# Mutating a minibinder against methionine synthase

The target is the B12-binding domain of human methionine synthase. The site of interest spans a helix and the loops and helical surface around it.

Target sequence: QGTIVLATVKGDVHDIGKNIVGVVLGCNNFRVIDLGVMTPCDKILKAALDHKADIIGLSGLITPSLDEMIFVAKEMERLAIRIPLLIGGATTSKTHTAVKIAPRYSAPVIHVLDASKSVVVCSQLLDENLKDEYFE

Starting binder, 72 residues: SRYIIEIITREFKNFLYFLKDQLERNGYVRGFNLTSRKLDRLMKKFDKLEDKFETEREIRDFINEIMRVMRQ

Folding the sequences together gives this model.
Amino acid sequence: QGTIVLATVKGDVHDIGKNIVGVVLGCNNFRVIDLGVMTPCDKILKAALDHKADIIGLSGLITPSLDEMIFVAKEMERLAIRIPLLIGGATTSKTHTAVKIAPRYSAPVIHVLDASKSVVVCSQLLDENLKDEYFE
Amino acid sequence: SRYIIEIITREFKNFLYFLKDQLERNGYVRGFNLTSRKLDRLMKKFDKLEDKFETEREIRDFINEIMRVMRQ
Repeated sequence: QGTIVLATVKGDVHDIGKNIVGVVLGCNNFRVIDLGVMTPCDKILKAALDHKADIIGLSGLITPSLDEMIFVAKEMERLAIRIPLLIGGATTSKTHTAVKIAPRYSAPVIHVLDASKSVVVCSQLLDENLKDEYFE
Repeated sequence: SRYIIEIITREFKNFLYFLKDQLERNGYVRGFNLTSRKLDRLMKKFDKLEDKFETEREIRDFINEIMRVMRQ
């Protein structure tokens, strides 16, 4: 199994969807580190590095959360962190992710609308990481 | 906002169906103290109220209470 860090970004307190994703992933044998709500970028990244996270998931439901997600991706790129990033929450979209977040970050950025799809996406991301590392 | 309430309602409803599927397949859900009868009762309780929430706090508090009951 892989280790996944989940957080609702700084300035946002809407965590029902994140908590649901966390339970679903835990039921599918992922190790979930849930940082809660209003989590600033530096706390997210410290936890990801401390727990050796394979994936980071960000959630938020208000418009300022979209800007914070962009900031997190830019900080990860600046710091040469290459952990795949999942983007969730009702105010995010596949287009927003592709246009606003993914260009700022050179590792995978995947928009995930629904908890069951998060399992498939996480499983695929972990499988691809192992292949790249092993069959370099 | 009404939009956010609708999203939270849909997400939680889908989650309850996920739990029902897990119970039917495995007989239990890790991290929860659930039977099919208990879950069906909680699902009916949520169904009665799902269109009556007026604030985000109301639905959040209700969902958190259901989550707490399911874990105990």

Nothing here has been tested at the bench, so all structures and effects on binding are computed predictions. Each mutant is made from the reference, the best design so far, and compared with it. Mutations are always in the binder, and target residues are identified as such.

## I8->E

What happens when glutamate replaces an isoleucine in helix 1? Binding is predicted to strengthen slightly, and this mutant becomes the reference. The starting binder cannot be placed reliably on the target, whereas E8 now rests against target I16. A polar tip may suit this position, though there are no earlier contacts to compare.

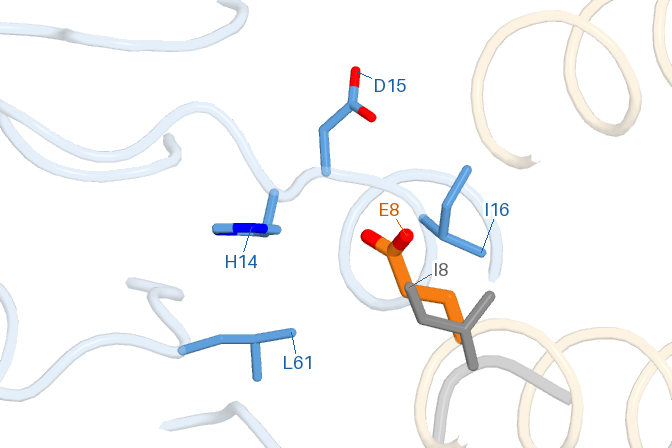
I8->E, with the old side chain in gray, the new one in orange, and target H14, D15, I16 and L61 in blue. In every panel, a dashed line is a polar contact in that particular model; the text goes by what most predictions agree on, which may be fewer bonds.

## R30->L

How does leucine compare with arginine in this loop? Predicted binding is about the same, so the reference keeps R30. Leucine cannot make arginine's hydrogen bond to target N29 and finds no lasting partner, which suggests that the bond is worth little. Elsewhere, Y3 gains contact with target A90, while I4 leaves target L61.

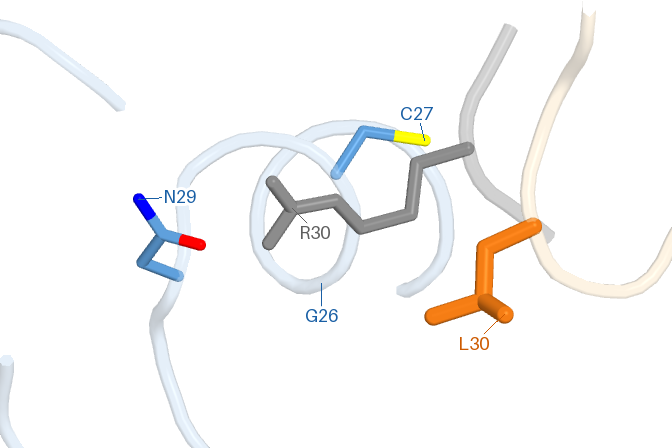
R30->L beside target G26, C27 and N29.

## F15->W

What does a larger aromatic ring do midway along helix 1? It is predicted to weaken binding, and F15 stays. Phenylalanine lies on a hydrophobic patch formed by target I20, V23 and V24. With tryptophan, the binder has no dependable placement, perhaps because the double ring is too bulky for that fit.

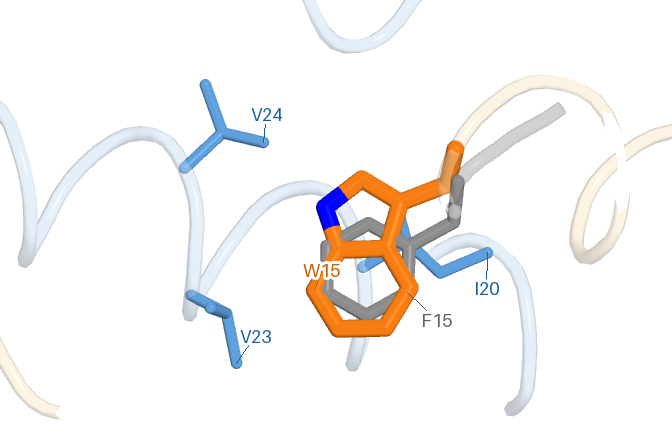
F15->W with target I20, V23 and V24.

## F18->Y + I63->Y

What follows from putting tyrosines in helices 1 and 3? The pair is predicted to strengthen binding and is carried forward. Y18 keeps phenylalanine's contact with target V24, reaches target S116 and hydrogen-bonds to target N28. Where I63 meets only target I16, Y63 also covers target N19 and I20.

In addition, I7 and E8 settle against target L61, and E11 bonds to the backbone of target G17. The added hydroxyl at 18 and the broader ring at 63 could each help, but their effects cannot be separated here.

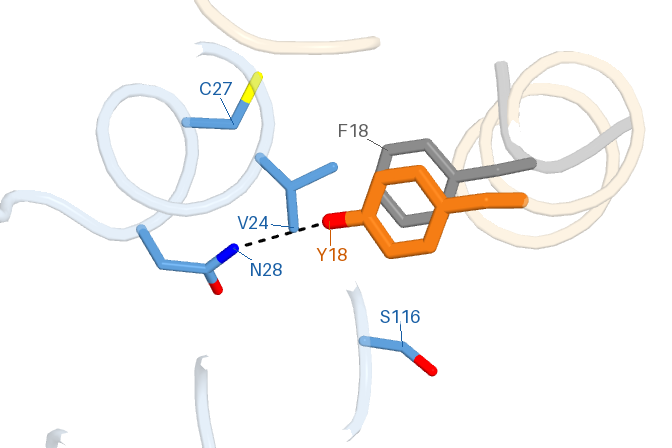
F18->Y among target V24, C27, N28 and S116.

## I7->F + Y63->H

How does a ring in helix 1 combine with a smaller ring in helix 3? Modelled binding weakens, so neither is kept. F7 adds target L113 to isoleucine's contacts with target L61 and A90, but H63 retains only target I16, and E11 loses its backbone bond. Reduced coverage of the target helix may outweigh the gains, which include a hydrogen bond from Y3 to the backbone of target A90. Either mutation could be responsible.

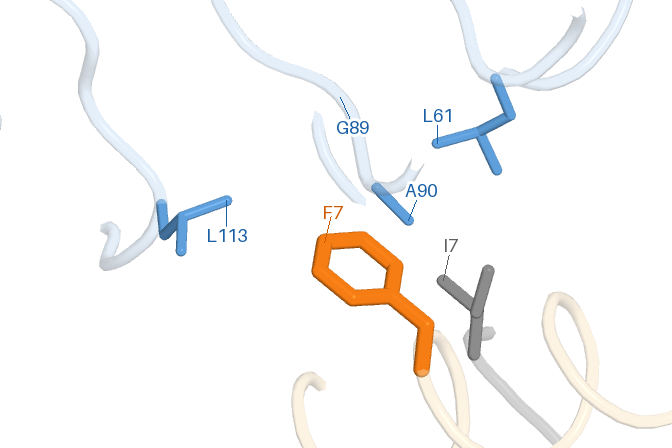
I7->F near target L61, G89, A90 and L113.

## E8->Q

What if position 8 keeps its shape but loses its charge? Glutamine is predicted to strengthen binding, giving a new reference. Q8 only grazes target I16 and L61, which E8 contacts more fully. R60 gains contact with target I16, but I4, I7 and E11 each lose an interaction. These contacts do not explain the improvement.

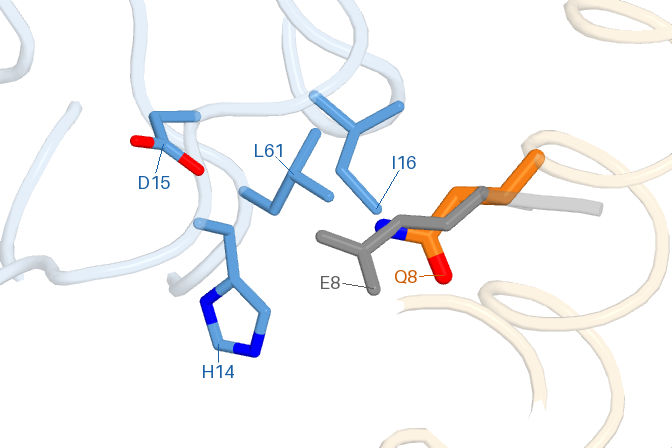
E8->Q with target H14, D15, I16 and L61.

## F15->T + F32->Y

What comes of replacing phenylalanines in helix 1 and the following loop? Predicted binding is far weaker, and the reference stands. T15 touches target I20 but no longer reaches target V23 or V24, while Y32 keeps target V23 and adds target C27. E11 also approaches the like-charged target D114, and E56 loses its hydrogen bond to target H14. Small, polar threonine probably covers the hydrophobic patch poorly, although it is not tested alone.

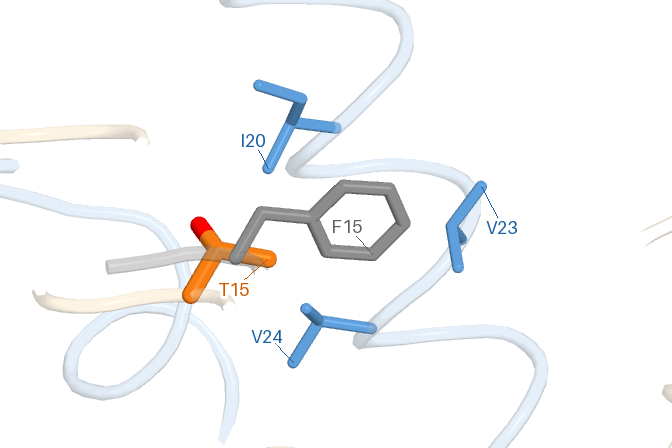
F15->T facing target I20, V23 and V24.

## F12->V + N26->R

How do valine and arginine fare at these helix 1 positions? Together they are predicted to strengthen binding greatly, and both enter the reference. V12, like F12, only brushes target I16 and I20. R26 just reaches target C27 and N28, whereas N26 has no regular partner.

The firmer gains lie elsewhere, with I4 against target H14, I7 against target L61 and Q8 against target I16. Helix 1 may therefore sit better, but neither mutation can be credited individually.

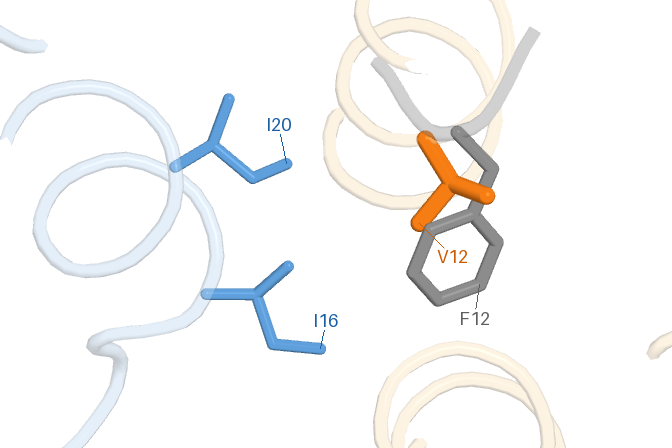
F12->V next to target I16 and I20.

## Q8->E + R60->D

What is the effect of acidic residues in helices 1 and 3? Computed binding hardly changes, and the pair is set aside. E8 contacts target I16 and L61 just as Q8 does. D60 gives up arginine's salt bridge to target D15 and most of its contact with target I16. The bridge thus appears dispensable, and glutamine's earlier advantage is not evident in this combination.

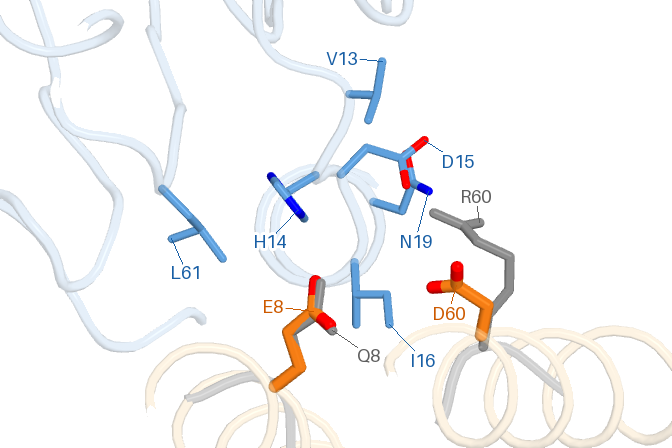
Q8->E + R60->D with target V13, H14, D15, I16, N19 and L61.

## V12->L

Does one more carbon at position 12 matter? The prediction is essentially unchanged, so V12 remains. Both side chains merely skim target I16 and I20, although Q8 loses contact with target I16. The extra length seems to find nothing more to grip.

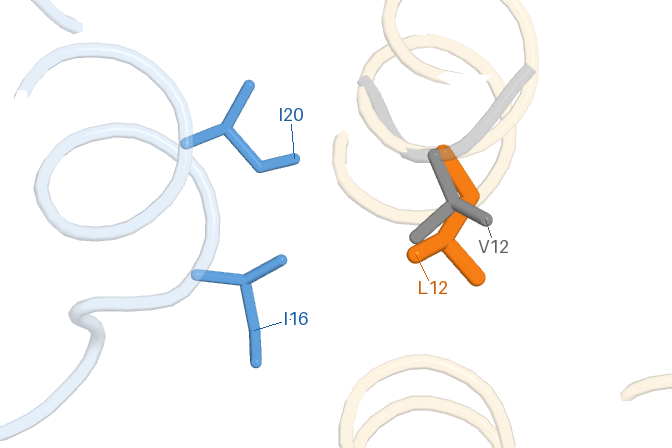
V12->L beside target I16 and I20.

## R10->Y + M67->L

What do tyrosine in helix 1 and leucine in helix 3 bring? They leave predicted binding about level and are not adopted. R10 has a faint contact with target A90, which Y10 lacks. L67 touches target V23 more lightly than the longer methionine, and Y63 slips off target I16. These modest losses appear tolerable.

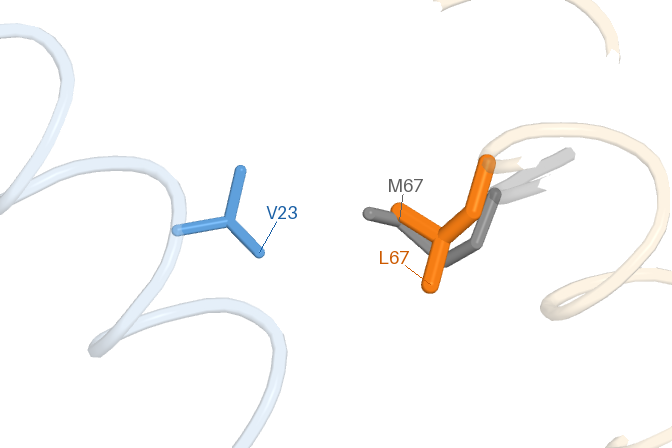
M67->L near target V23.

## Q8->E + R60->K

What if glutamate at 8 is paired with lysine at 60? No appreciable change in binding is predicted, and the reference holds. E8 keeps glutamine's contacts, while lysine, positive like arginine, preserves both the bridge to target D15 and the contact with target I16. New contacts from I4 to target L61 and from Y18 to target S116 bring no evident benefit.

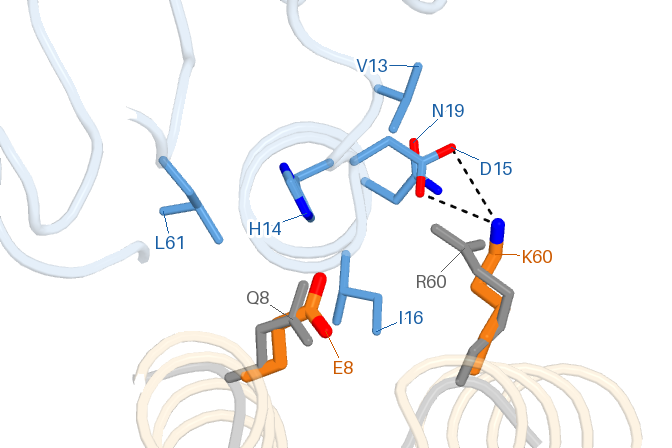
Q8->E + R60->K among target V13, H14, D15, I16, N19 and L61.

## Y3->N

How does a small amide compare with a ring at the start of helix 1? The two are predicted to bind about equally, so Y3 is retained. Tyrosine leans on target T91, whereas asparagine hydrogen-bonds to it, so one interaction may replace the other. E56 loses its bond to target H14 and nears the like-charged target D15, with no clear net cost.

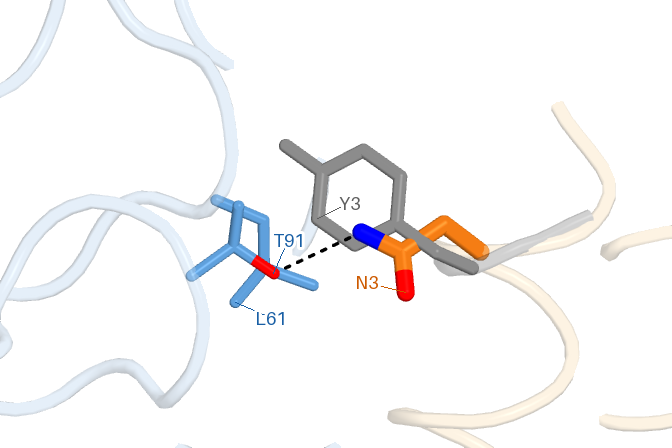
Y3->N with target L61 and T91.

## Q8->R

What does a positive charge do at position 8? Arginine is predicted to weaken binding sharply, and Q8 stays. R8 keeps target I16 but loses target L61. I4 shifts from target H14 to target L61, I7 leaves target L61, and E11 loses its bond to target G17. The long, charged side chain may unseat this stretch of helix 1.

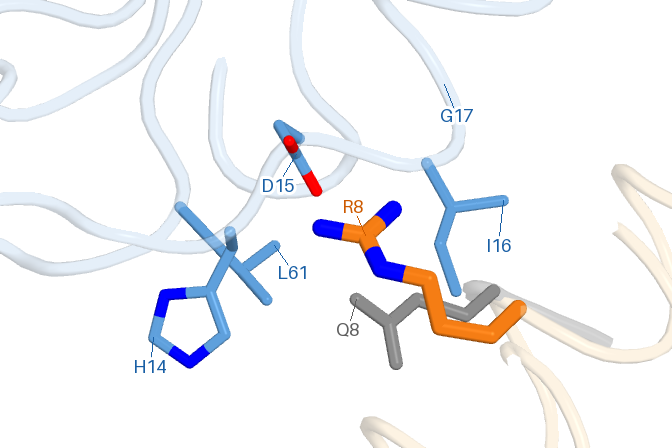
Q8->R beside target H14, D15, I16, G17 and L61.

## R10->Y + Y18->V

What happens when helix 1 gains one tyrosine and loses another? Expected binding stays much the same, and the reference is unchanged. V18 contacts target V24 and S116 but cannot make tyrosine's hydrogen bond to target N28, which R26 now supplies. Y10 trades arginine's light touch on target A90 for a hydrogen bond to target D114, and N14 bonds to the backbone of target A115. These gains may offset the losses, which also involve E56 and Y63.

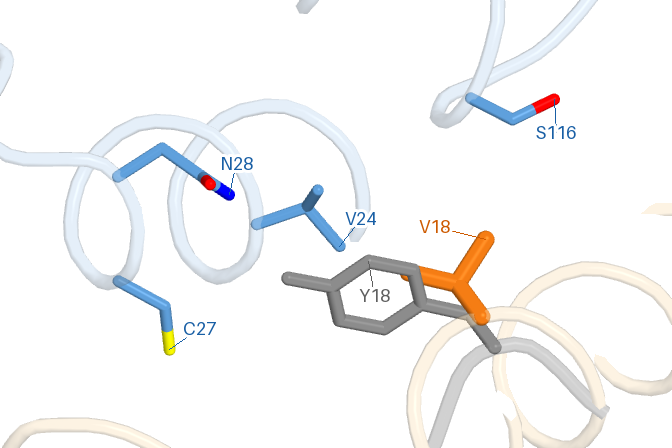
Y18->V with target V24, C27, N28 and S116.

## I8->Q + F12->V + F18->Y + N26->R + I63->Y

The best design carries these five mutations and is predicted to bind far more strongly than the start, with a confidently modelled interface.

Final binder: SRYIIEIQTREVKNFLYYLKDQLERRGYVRGFNLTSRKLDRLMKKFDKLEDKFETEREIRDFYNEIMRVMRQ

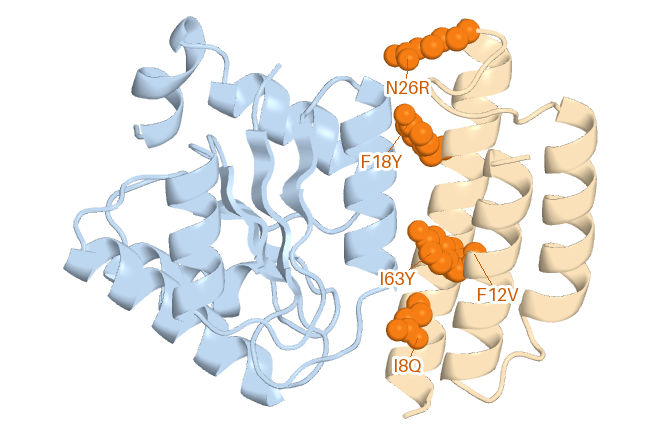
The final complex, with the target in pale blue, the binder in pale orange, and side chains that differ from the start as orange spheres.

## What this target wants from a binder

The predictions favor covering the hydrophobic helix face made of target I16, I20, V23 and V24. The binder does this with phenylalanine at 15 and tyrosine at 63, supported by Y18, F32 and M67. Nearby, I4 and I7 provide nonpolar contacts with the target's loops, and E11 bonds to the backbone of target G17.

Position 8 favors a medium-length polar side chain: glutamine leads in the direct comparison, though glutamate is tolerated in later pairs. V12 and R26 are favored together, with leucine serving equally at 12. Positions 3, 10, 18, 30, 60 and 67 accept the alternatives tried, several only as part of a pair.

The predictions argue against arginine at 8 and tryptophan at 15. Shrinking the rings at 15 or 63 also looks risky, although that evidence comes from double mutants.